Biochemist: The target is a bacterial Sel1 repeat family protein: MNETPSPRPLSQAGEEDKTRLLPPAGEERVEKFRATLVGSEPPAGASLALQTLWWEAKGDWQKAHACAQKDEGLTGSIVHAYLHRKEGDLSNARYWYNRAGRPPVEGPFEDEWAALAAELLSA

The starting nanobody, numbered sequentially along its chain, is: EVQLVESGGGLVQPGRSLTLSCAASGSTFRTNVDGWYRQAPGKQRELVAAISSGYSDYADSVKGRFTISRDNAKNSIYLQMNSLRPEDTALYYCARFEIGGNPKLYWGQGTQVTVSS

Predicted complex (target, then binder):
């Protein structure tokens, strides 16, 4: 029996939790980025790596891949790896993970997308 | 297949308020980004507000006057429009982007808002 009680301010009432506004900063930034997906273009000022993720989420692989190819650094390599993993080209994905200096990722694509977005938005 | 039906539009005087509602059906994904667009006569459709998991964002022209919200239990999206101005006159559309599965943007048929003396 080693369970630590979780804190829970019931929104009791009322003491409204203004610091609901203190969700982990990464979570809020990712949700702000996600909210742009209802629009027609990536957010102004988004890096090429962020644009890669944005276009991939919209289902436009060609634009996503073009953005990844233009980013010659490590952030371009990691989103490039994600694109190839999602398309099922695992040998090419491994090449790009290696260029990024990262182990290949497994698991749901949506989790990798969100983790990459959080990382890229925090830089 | 997601279907969206807007309601709540109408004719109002400047300075007044309206609430638009959008009833969504057919969605089975829990992660949705919802938004409101508007199209004024002779203009292109523009994004007015968007909401994802409690986070919301707005076009500059409506910040502080409009509030997007949603009730996931009722699968409904709302736009509270305060301090309405004649330039807010437009056909207002609800939009939903489903995350997961095949990405797709869905649209309603629109509800007219007219702000006129």
């Amino acid at each position: 029996m080693n369970e630590t009680p979780s804190p829970r301010p019931l929104s009791q009432a009322g003491e409204e939790d203004k610091t609901r506004l203190l969700p982990p900063a990464g979570e809020e930034r990712v949700e702000k980025f996600r909210a742009t997906l209802v629009g027609s273009e990536p957010p102004a000022g988004a890096s090429l790596a962020l644009q890669t993720l944005w276009w991939e989420a919209k289902g436009d692989w060609q634009k996503a891949h073009a953005c990844a190819q233009k980013d010659e650094g490590l952030t371009g390599s990691i989103v490039h790896a994600y694109l190839h993993r999602k398309e099922g080209d695992l040998s090419n994905a491994r090449y790009w993970y290696n260029r990024a200096g990262r182990p290949p990722v497994e698991g749901p694509f949506e989790d990798e997308w969100a983790a990459l977005a959080a990382e890229l938005l925090s830089a | 297949e997601v279907q969206l039906v807007e309601s709540g539009g109408g004719l109002v005087q400047p300075g007044r308020s309206l609430t638009l509602s959008c009833a969504a059906s057919g969605s089975t994904f829990r992660t949705n980004v919802d938004g409101w667009y508007r199209q004024a006569p002779g203009k292109q459709r523009e994004l007015v507000a968007a909401i994802s998991s409690g986070y919301s964002d707005y076009a500059d022209s409506v910040k502080g006057r409009f509030t997007i919200s949603r009730d996931n239990a009722k699968n409904s999206i709302y736009l509270q429009m305060n301090s309405l101005r004649p330039e807010d006159t437009a056909l207002y559309y609800c939009a939903r982007f489903e995350i997961g599965g095949n990405p797709k943007l869905y649209w309603g048929q629109g509800t007219q808002v007219t702000v006129s003396s």

Structural biologist: Every structure and binding outcome here comes from computation, not from experiment.

Biochemist: What does p.Phe97Tyr + p.Gly101His do to the nanobody?

Structural biologist: It is predicted to be very harmful. In CDR3, Phe97 rests against the target's Leu37, Ala57 and Lys58, while Gly101 has no steady contact. The mutant cannot be placed reliably. An added hydroxyl may suit that greasy patch poorly, but either swap could be responsible.

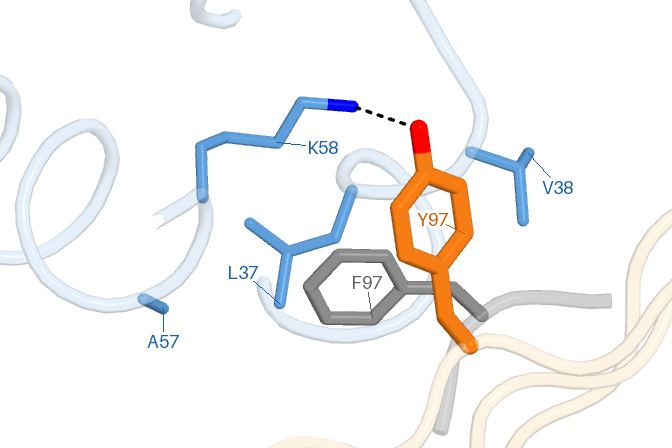
The p.Phe97Tyr swap, old side chain gray and new orange, with target Leu37, Val38, Ala57 and Lys58 in blue. In every panel, a dashed line is a polar contact in that particular model; the discussion ignores those that don't recur across predictions.

Biochemist: And p.Tyr55Gly + p.Phe97Ala?

Structural biologist: Predicted binding is far weaker. Tyr55, in CDR2, lies along the target's Glu28, Glu31 and Lys32. Removing both rings leaves no dependable pose, plausibly because so much packing surface disappears.

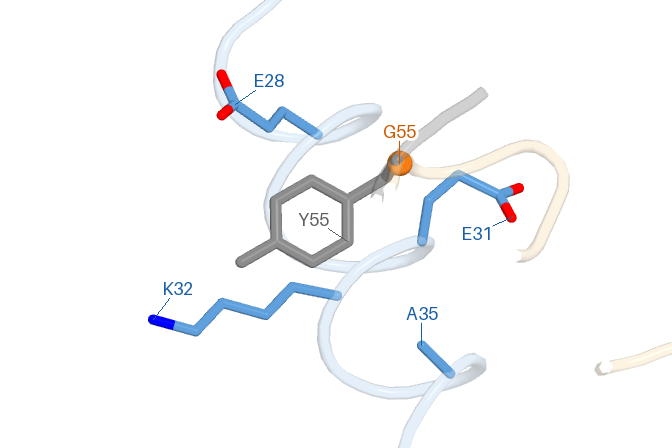
The p.Tyr55Gly swap on the earlier pose, beside target Glu28, Glu31 and Lys32.

Biochemist: What about p.Ser52Ala + p.Phe97Leu?

Structural biologist: That is expected to hurt, and the placement becomes uncertain. Ser52, in CDR2, touches target Ala35 and hydrogen-bonds to target Glu31. Alanine lacks the hydroxyl for that bond, and leucine, though hydrophobic, lacks phenylalanine's flat face.

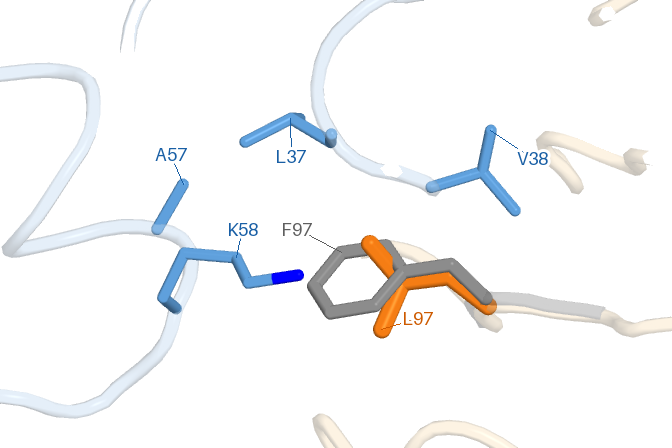
The p.Phe97Leu swap on the earlier pose, near target Leu37, Ala57 and Lys58.

Biochemist: How does p.Phe29Leu + p.Asn32Tyr + p.Ser53Asn fare?

Structural biologist: It is predicted to be harmless but no gain, so it is not kept. Although the pose shifts, CDR1 positions 29 and 32 still make no lasting contact, and Asn53 leans on target Glu31 as serine does.

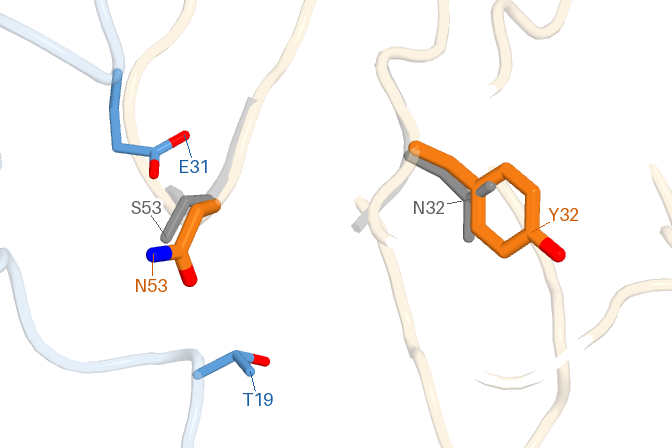
The p.Ser53Asn and p.Asn32Tyr swaps, with target Thr19 and Glu31.

Biochemist: And p.Ile99Val + p.Leu105Tyr, in CDR3?

Structural biologist: This pair is expected to hurt badly. Ile99 meets target Arg34, and Leu105 meets target Val38. Valine shortens one side chain and tyrosine enlarges the other, but without a trustworthy pose the cause stays open.

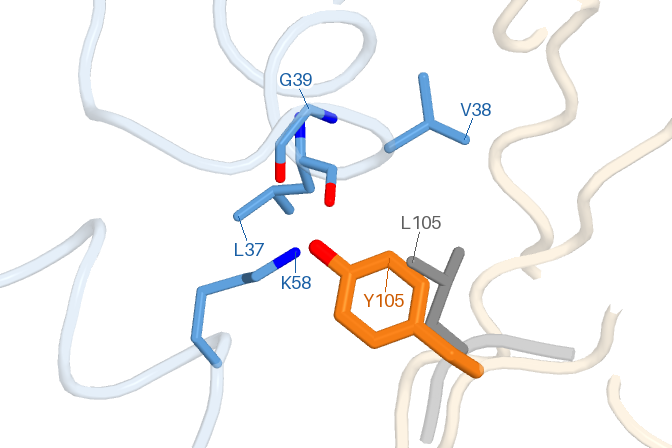
The p.Leu105Tyr swap on the earlier pose, near target Val38 and Gly39.

Biochemist: What happens with p.Gly35Asp + p.Ala95Leu?

Structural biologist: Predicted binding is much weaker, with no settled pose. The binder's Gly35 just grazes target Val38, and its Ala95 has no regular partner. Added bulk or charge may fit poorly beside that valine.

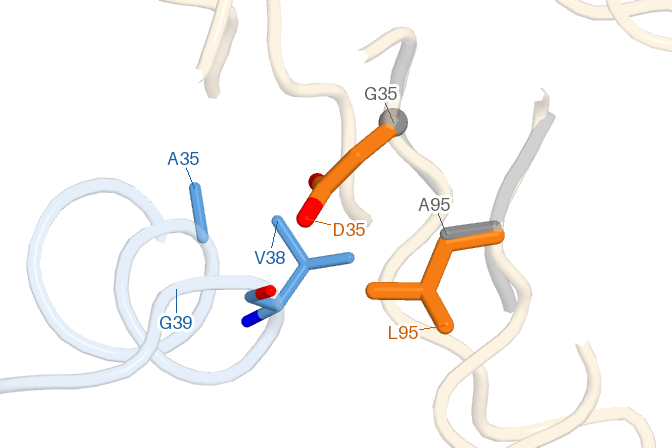
The p.Gly35Asp and p.Ala95Leu swaps on the earlier pose, with target Ala35, Val38 and Gly39.

Biochemist: And p.Gly35Ala + p.Ser52Arg + p.Phe97Arg?

Structural biologist: That is predicted to be severely harmful. It gives up the hydroxyl bonded to target Glu31, replaces the ring against target Leu37 with a charge, and adds a methyl near target Val38. No reliable arrangement emerges, and any of these could contribute.

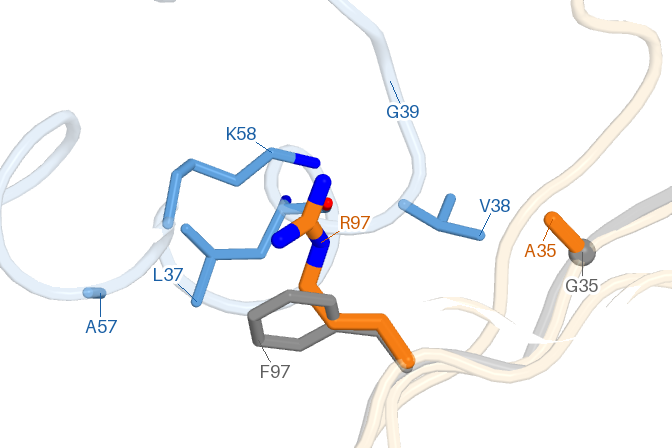
The p.Phe97Arg and p.Gly35Ala swaps on the earlier pose, with target Leu37, Val38 and Lys58.

Biochemist: What of p.Gly35Tyr + p.Phe97Met?

Structural biologist: It is expected to hurt greatly, leaving the pose unresolved. Tyrosine may crowd target Val38, and flexible methionine may cover target Leu37 less well than a ring. Neither swap is seen alone.

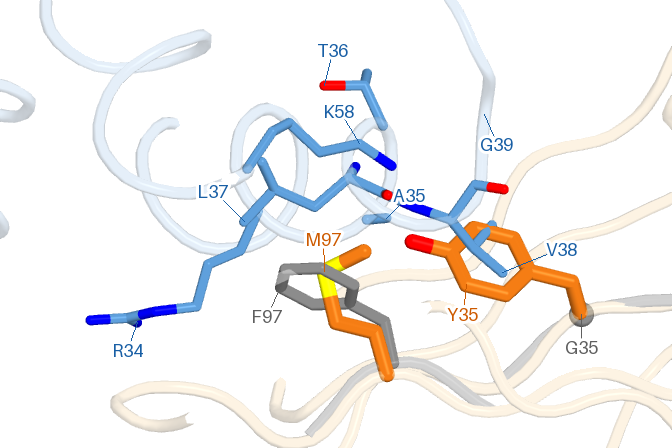
The p.Phe97Met and p.Gly35Tyr swaps on the earlier pose, with target Leu37, Val38 and Lys58.

Biochemist: How about p.Ser52Trp + p.Tyr55His?

Structural biologist: Predicted binding is again far weaker, with no credible placement. Both original residues meet target Glu31. Tryptophan may be too large for serine's spot, while histidine offers less surface than tyrosine along that helix.

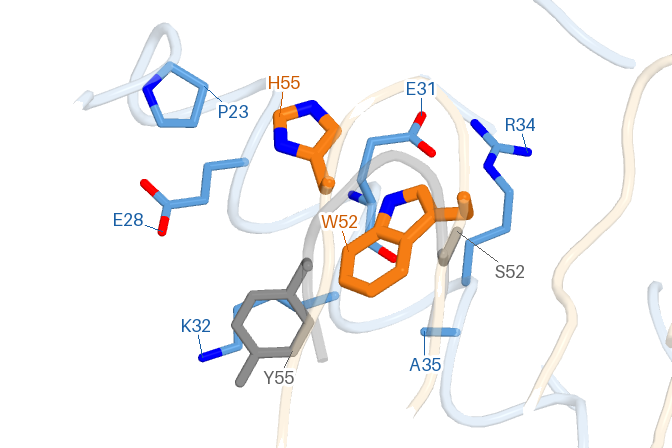
The p.Ser52Trp and p.Tyr55His swaps, with target Glu28, Glu31, Lys32 and Ala35.

Biochemist: And p.Ile99Tyr + p.Leu105His?

Structural biologist: This mutant is predicted to be harmless, about level, so the starting sequence remains the working design. Tyr99 keeps the contact with target Arg34. His105 still touches target Val38 and adds a hydrogen bond to its backbone. Both positions therefore seem to allow some variety.

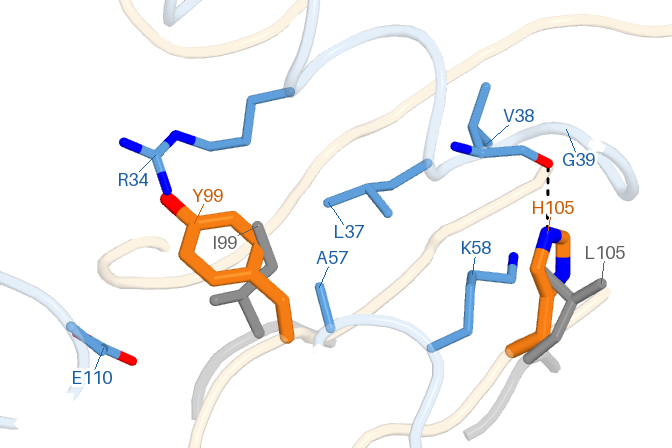
The p.Leu105His and p.Ile99Tyr swaps, with target Arg34 and Val38.

Biochemist: What does p.Thr31Arg + p.Ser53Asn do?

Structural biologist: It is expected to help greatly, and becomes the working design. Thr31, in CDR1, has no steady partner, whereas Arg31 forms salt bridges with target Glu31 and Glu110 and lies against target Arg34 despite their like charges. Asn53 stays on target Glu31, the pose shifts, and Tyr55 leaves target Lys32. The salt bridges are the likeliest explanation, though arginine is never tried alone.

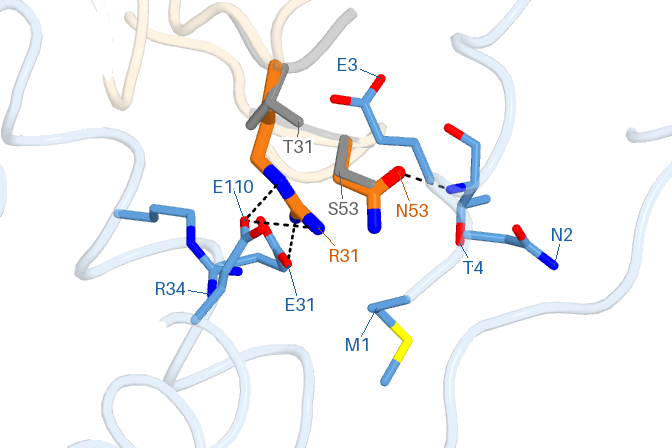
The p.Ser53Asn and p.Thr31Arg swaps, with target Glu31, Arg34 and Glu110.

Biochemist: And p.Gly54Arg + p.Ser56Gly, in CDR2?

Structural biologist: Predicted binding is stronger, and both carry forward. Arg54 brushes target Glu27 where glycine has no stable contact, and position 56 only skims target Lys32 either way. The pose adjusts so that Ser52 also presses against target Glu31. These light contacts don't fully explain the gain.

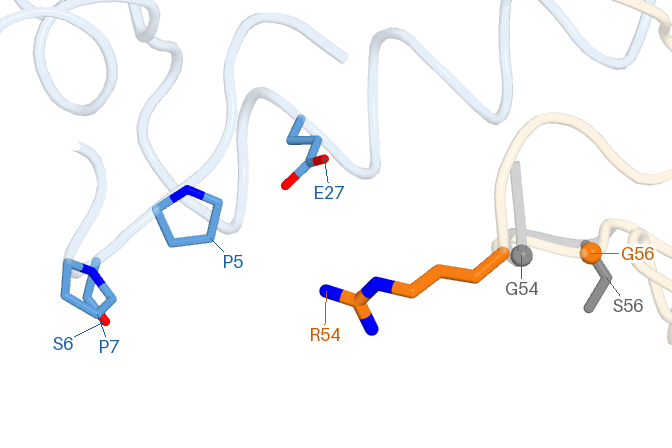
The p.Gly54Arg and p.Ser56Gly swaps, with target Pro5, Ser6, Pro7 and Glu27.

Biochemist: What about p.Asn32Tyr + p.Asp57Tyr + p.Ile99Leu?

Structural biologist: The set is predicted to be helpful and joins the working design. Asp57 hardly reaches target Lys32, but Tyr57 settles on target Thr36. Leu99 keeps isoleucine's current partners, target Arg34 and Leu37, and Tyr32 has no steady one. As the pose moves, the binder's Val33 gains target Leu37, while its framework Tyr37 meets target Val38 and hydrogen-bonds to the backbone of target Ser40. That broader coverage may outweigh Leu105 losing target Val38.

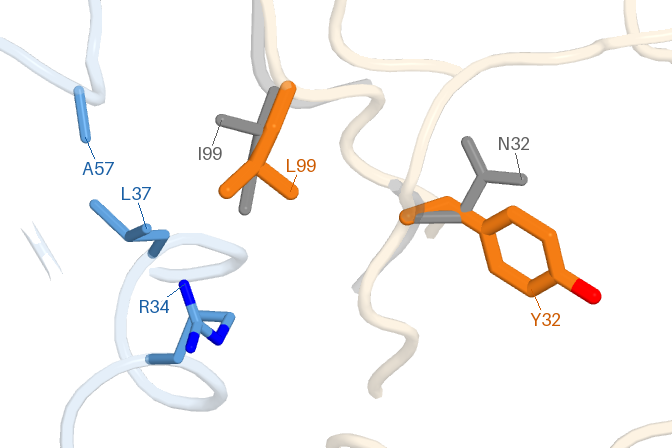
The p.Ile99Leu and p.Asn32Tyr swaps, with target Arg34, Leu37 and Ala57.

Biochemist: How does p.Arg31Tyr + p.Ser52Arg compare?

Structural biologist: Predicted binding is weaker. Tyr31 hydrogen-bonds to target Asp17, Arg34 and Glu110, but forfeits arginine's salt bridges. Arg52 trades serine's hydrogen bond for a salt bridge to target Glu31, while bringing positive charge near target Arg34. The new contacts apparently fail to repay what is lost.

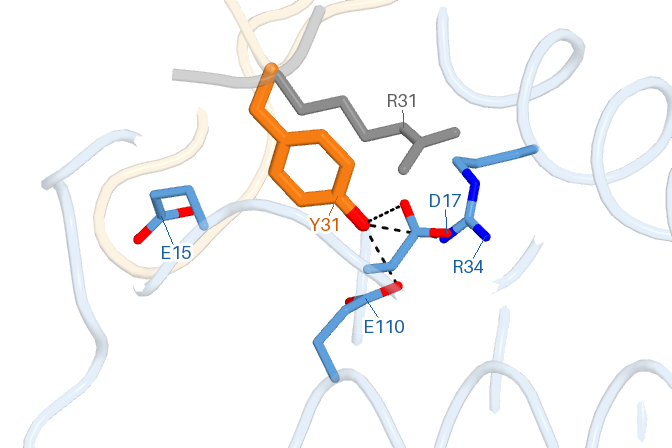
The p.Arg31Tyr swap, with target Glu15, Asp17, Arg34 and Glu110.

Biochemist: And p.Ala50Trp + p.Tyr55His + p.Ala95Thr?

Structural biologist: That is predicted to be very harmful, with no convincing pose. Ala50 sits against target Ala35, where tryptophan probably lacks room. Changing Tyr55, now along target Glu27, Glu28 and Glu31, or Ala95, at the edge of target Val38, may also cost something.

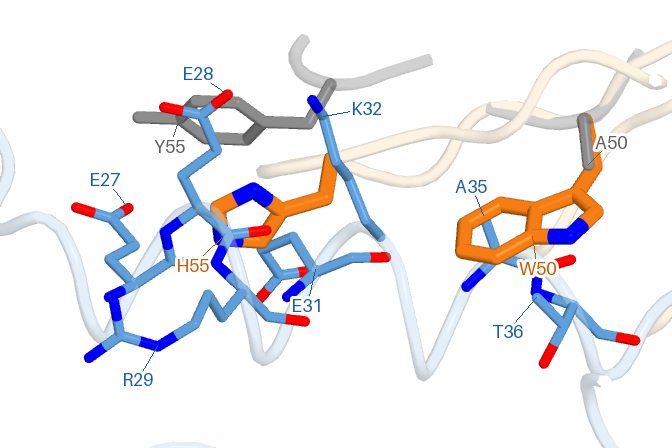
The p.Tyr55His and p.Ala50Trp swaps on the earlier pose, with target Glu27, Glu28, Glu31 and Ala35.

Biochemist: What comes of p.Ser52Thr + p.Arg54Tyr?

Structural biologist: Much weaker predicted binding, and an uncertain placement. Ser52 nestles among target Glu31, Arg34 and Ala35, so even threonine's extra methyl may crowd it. Arg54, now against target Pro23, also loses its charge near an acidic stretch.

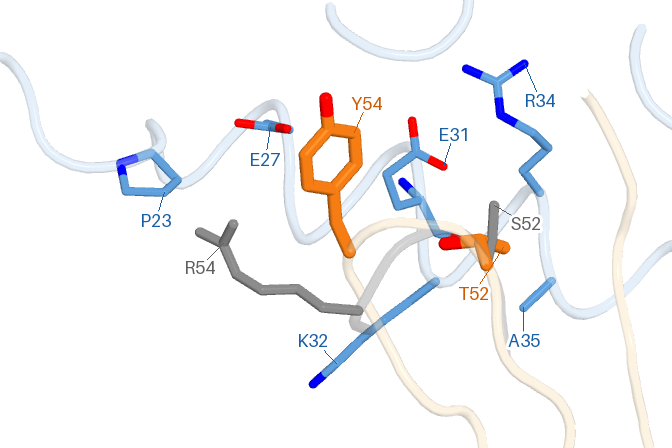
The p.Ser52Thr and p.Arg54Tyr swaps on the earlier pose, with target Pro23, Glu31, Arg34 and Ala35.

Biochemist: And p.Ala50Phe + p.Leu99Asp?

Structural biologist: It is expected to hurt severely, and yields no reliable pose. Phenylalanine may collide with target Ala35, while short, charged aspartate may be a poor substitute for leucine against target Arg34 and Leu37.

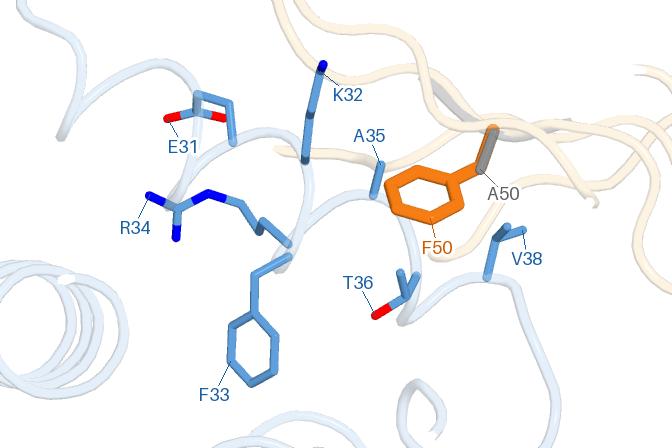
The p.Ala50Phe swap on the earlier pose, with target Arg34, Ala35 and Thr36.

Biochemist: What about p.Asn53Tyr + p.Arg96Thr?

Structural biologist: Predicted binding is far weaker. The pose shifts, and Tyr53 lies on target Ala25 instead of Glu31. Position 96 remains marginal, grazing target Val38 and now Arg20. Leaving the glutamate may matter, since serine and asparagine both reach it.

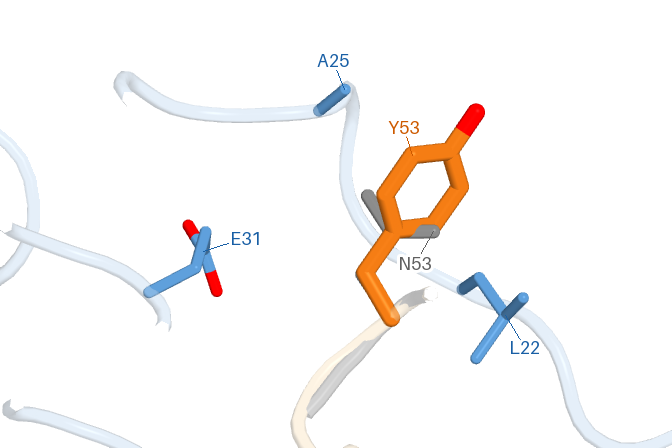
The p.Asn53Tyr swap, with target Leu22, Ala25 and Glu31.

Biochemist: Which design comes out best overall?

Structural biologist: The one carrying p.Thr31Arg + p.Asn32Tyr + p.Ser53Asn + p.Gly54Arg + p.Ser56Gly + p.Asp57Tyr + p.Ile99Leu, with predicted binding far stronger than at the start: EVQLVESGGGLVQPGRSLTLSCAASGSTFRRYVDGWYRQAPGKQRELVAAISNRYGYYADSVKGRFTISRDNAKNSIYLQMNSLRPEDTALYYCARFELGGNPKLYWGQGTQVTVSS

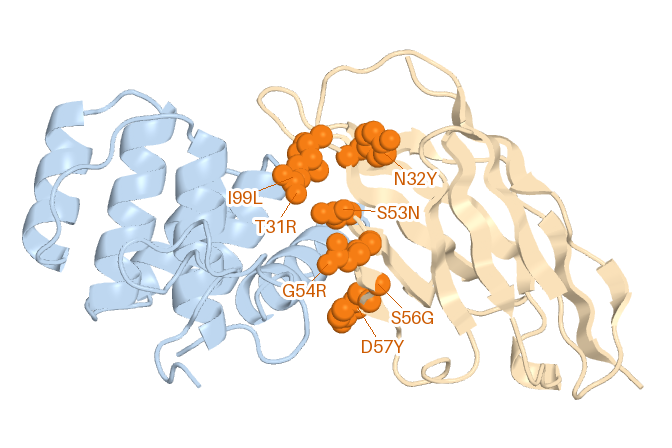
The final complex, target pale blue and binder pale orange, with side chains that differ from the start as orange spheres.

Biochemist: So what does this target want from a binder?

Structural biologist: The predictions favor arginine at binder position 31, reaching target Glu31 and Glu110, with small polar Ser52, compact Asn53 and aromatic Tyr55 also around target Glu31. They favor hydrophobic cover over target Leu37 and Val38 from the binder's Val33, Leu47, Phe97 and Leu99, with its Tyr37 bonding to the target backbone and its Tyr57 resting on target Thr36.

They argue against enlarging binder positions 35, 50 and 52, replacing Phe97 or Tyr55, or putting an acid at 99. Because every mutant combines swaps, each of those preferences remains an inference.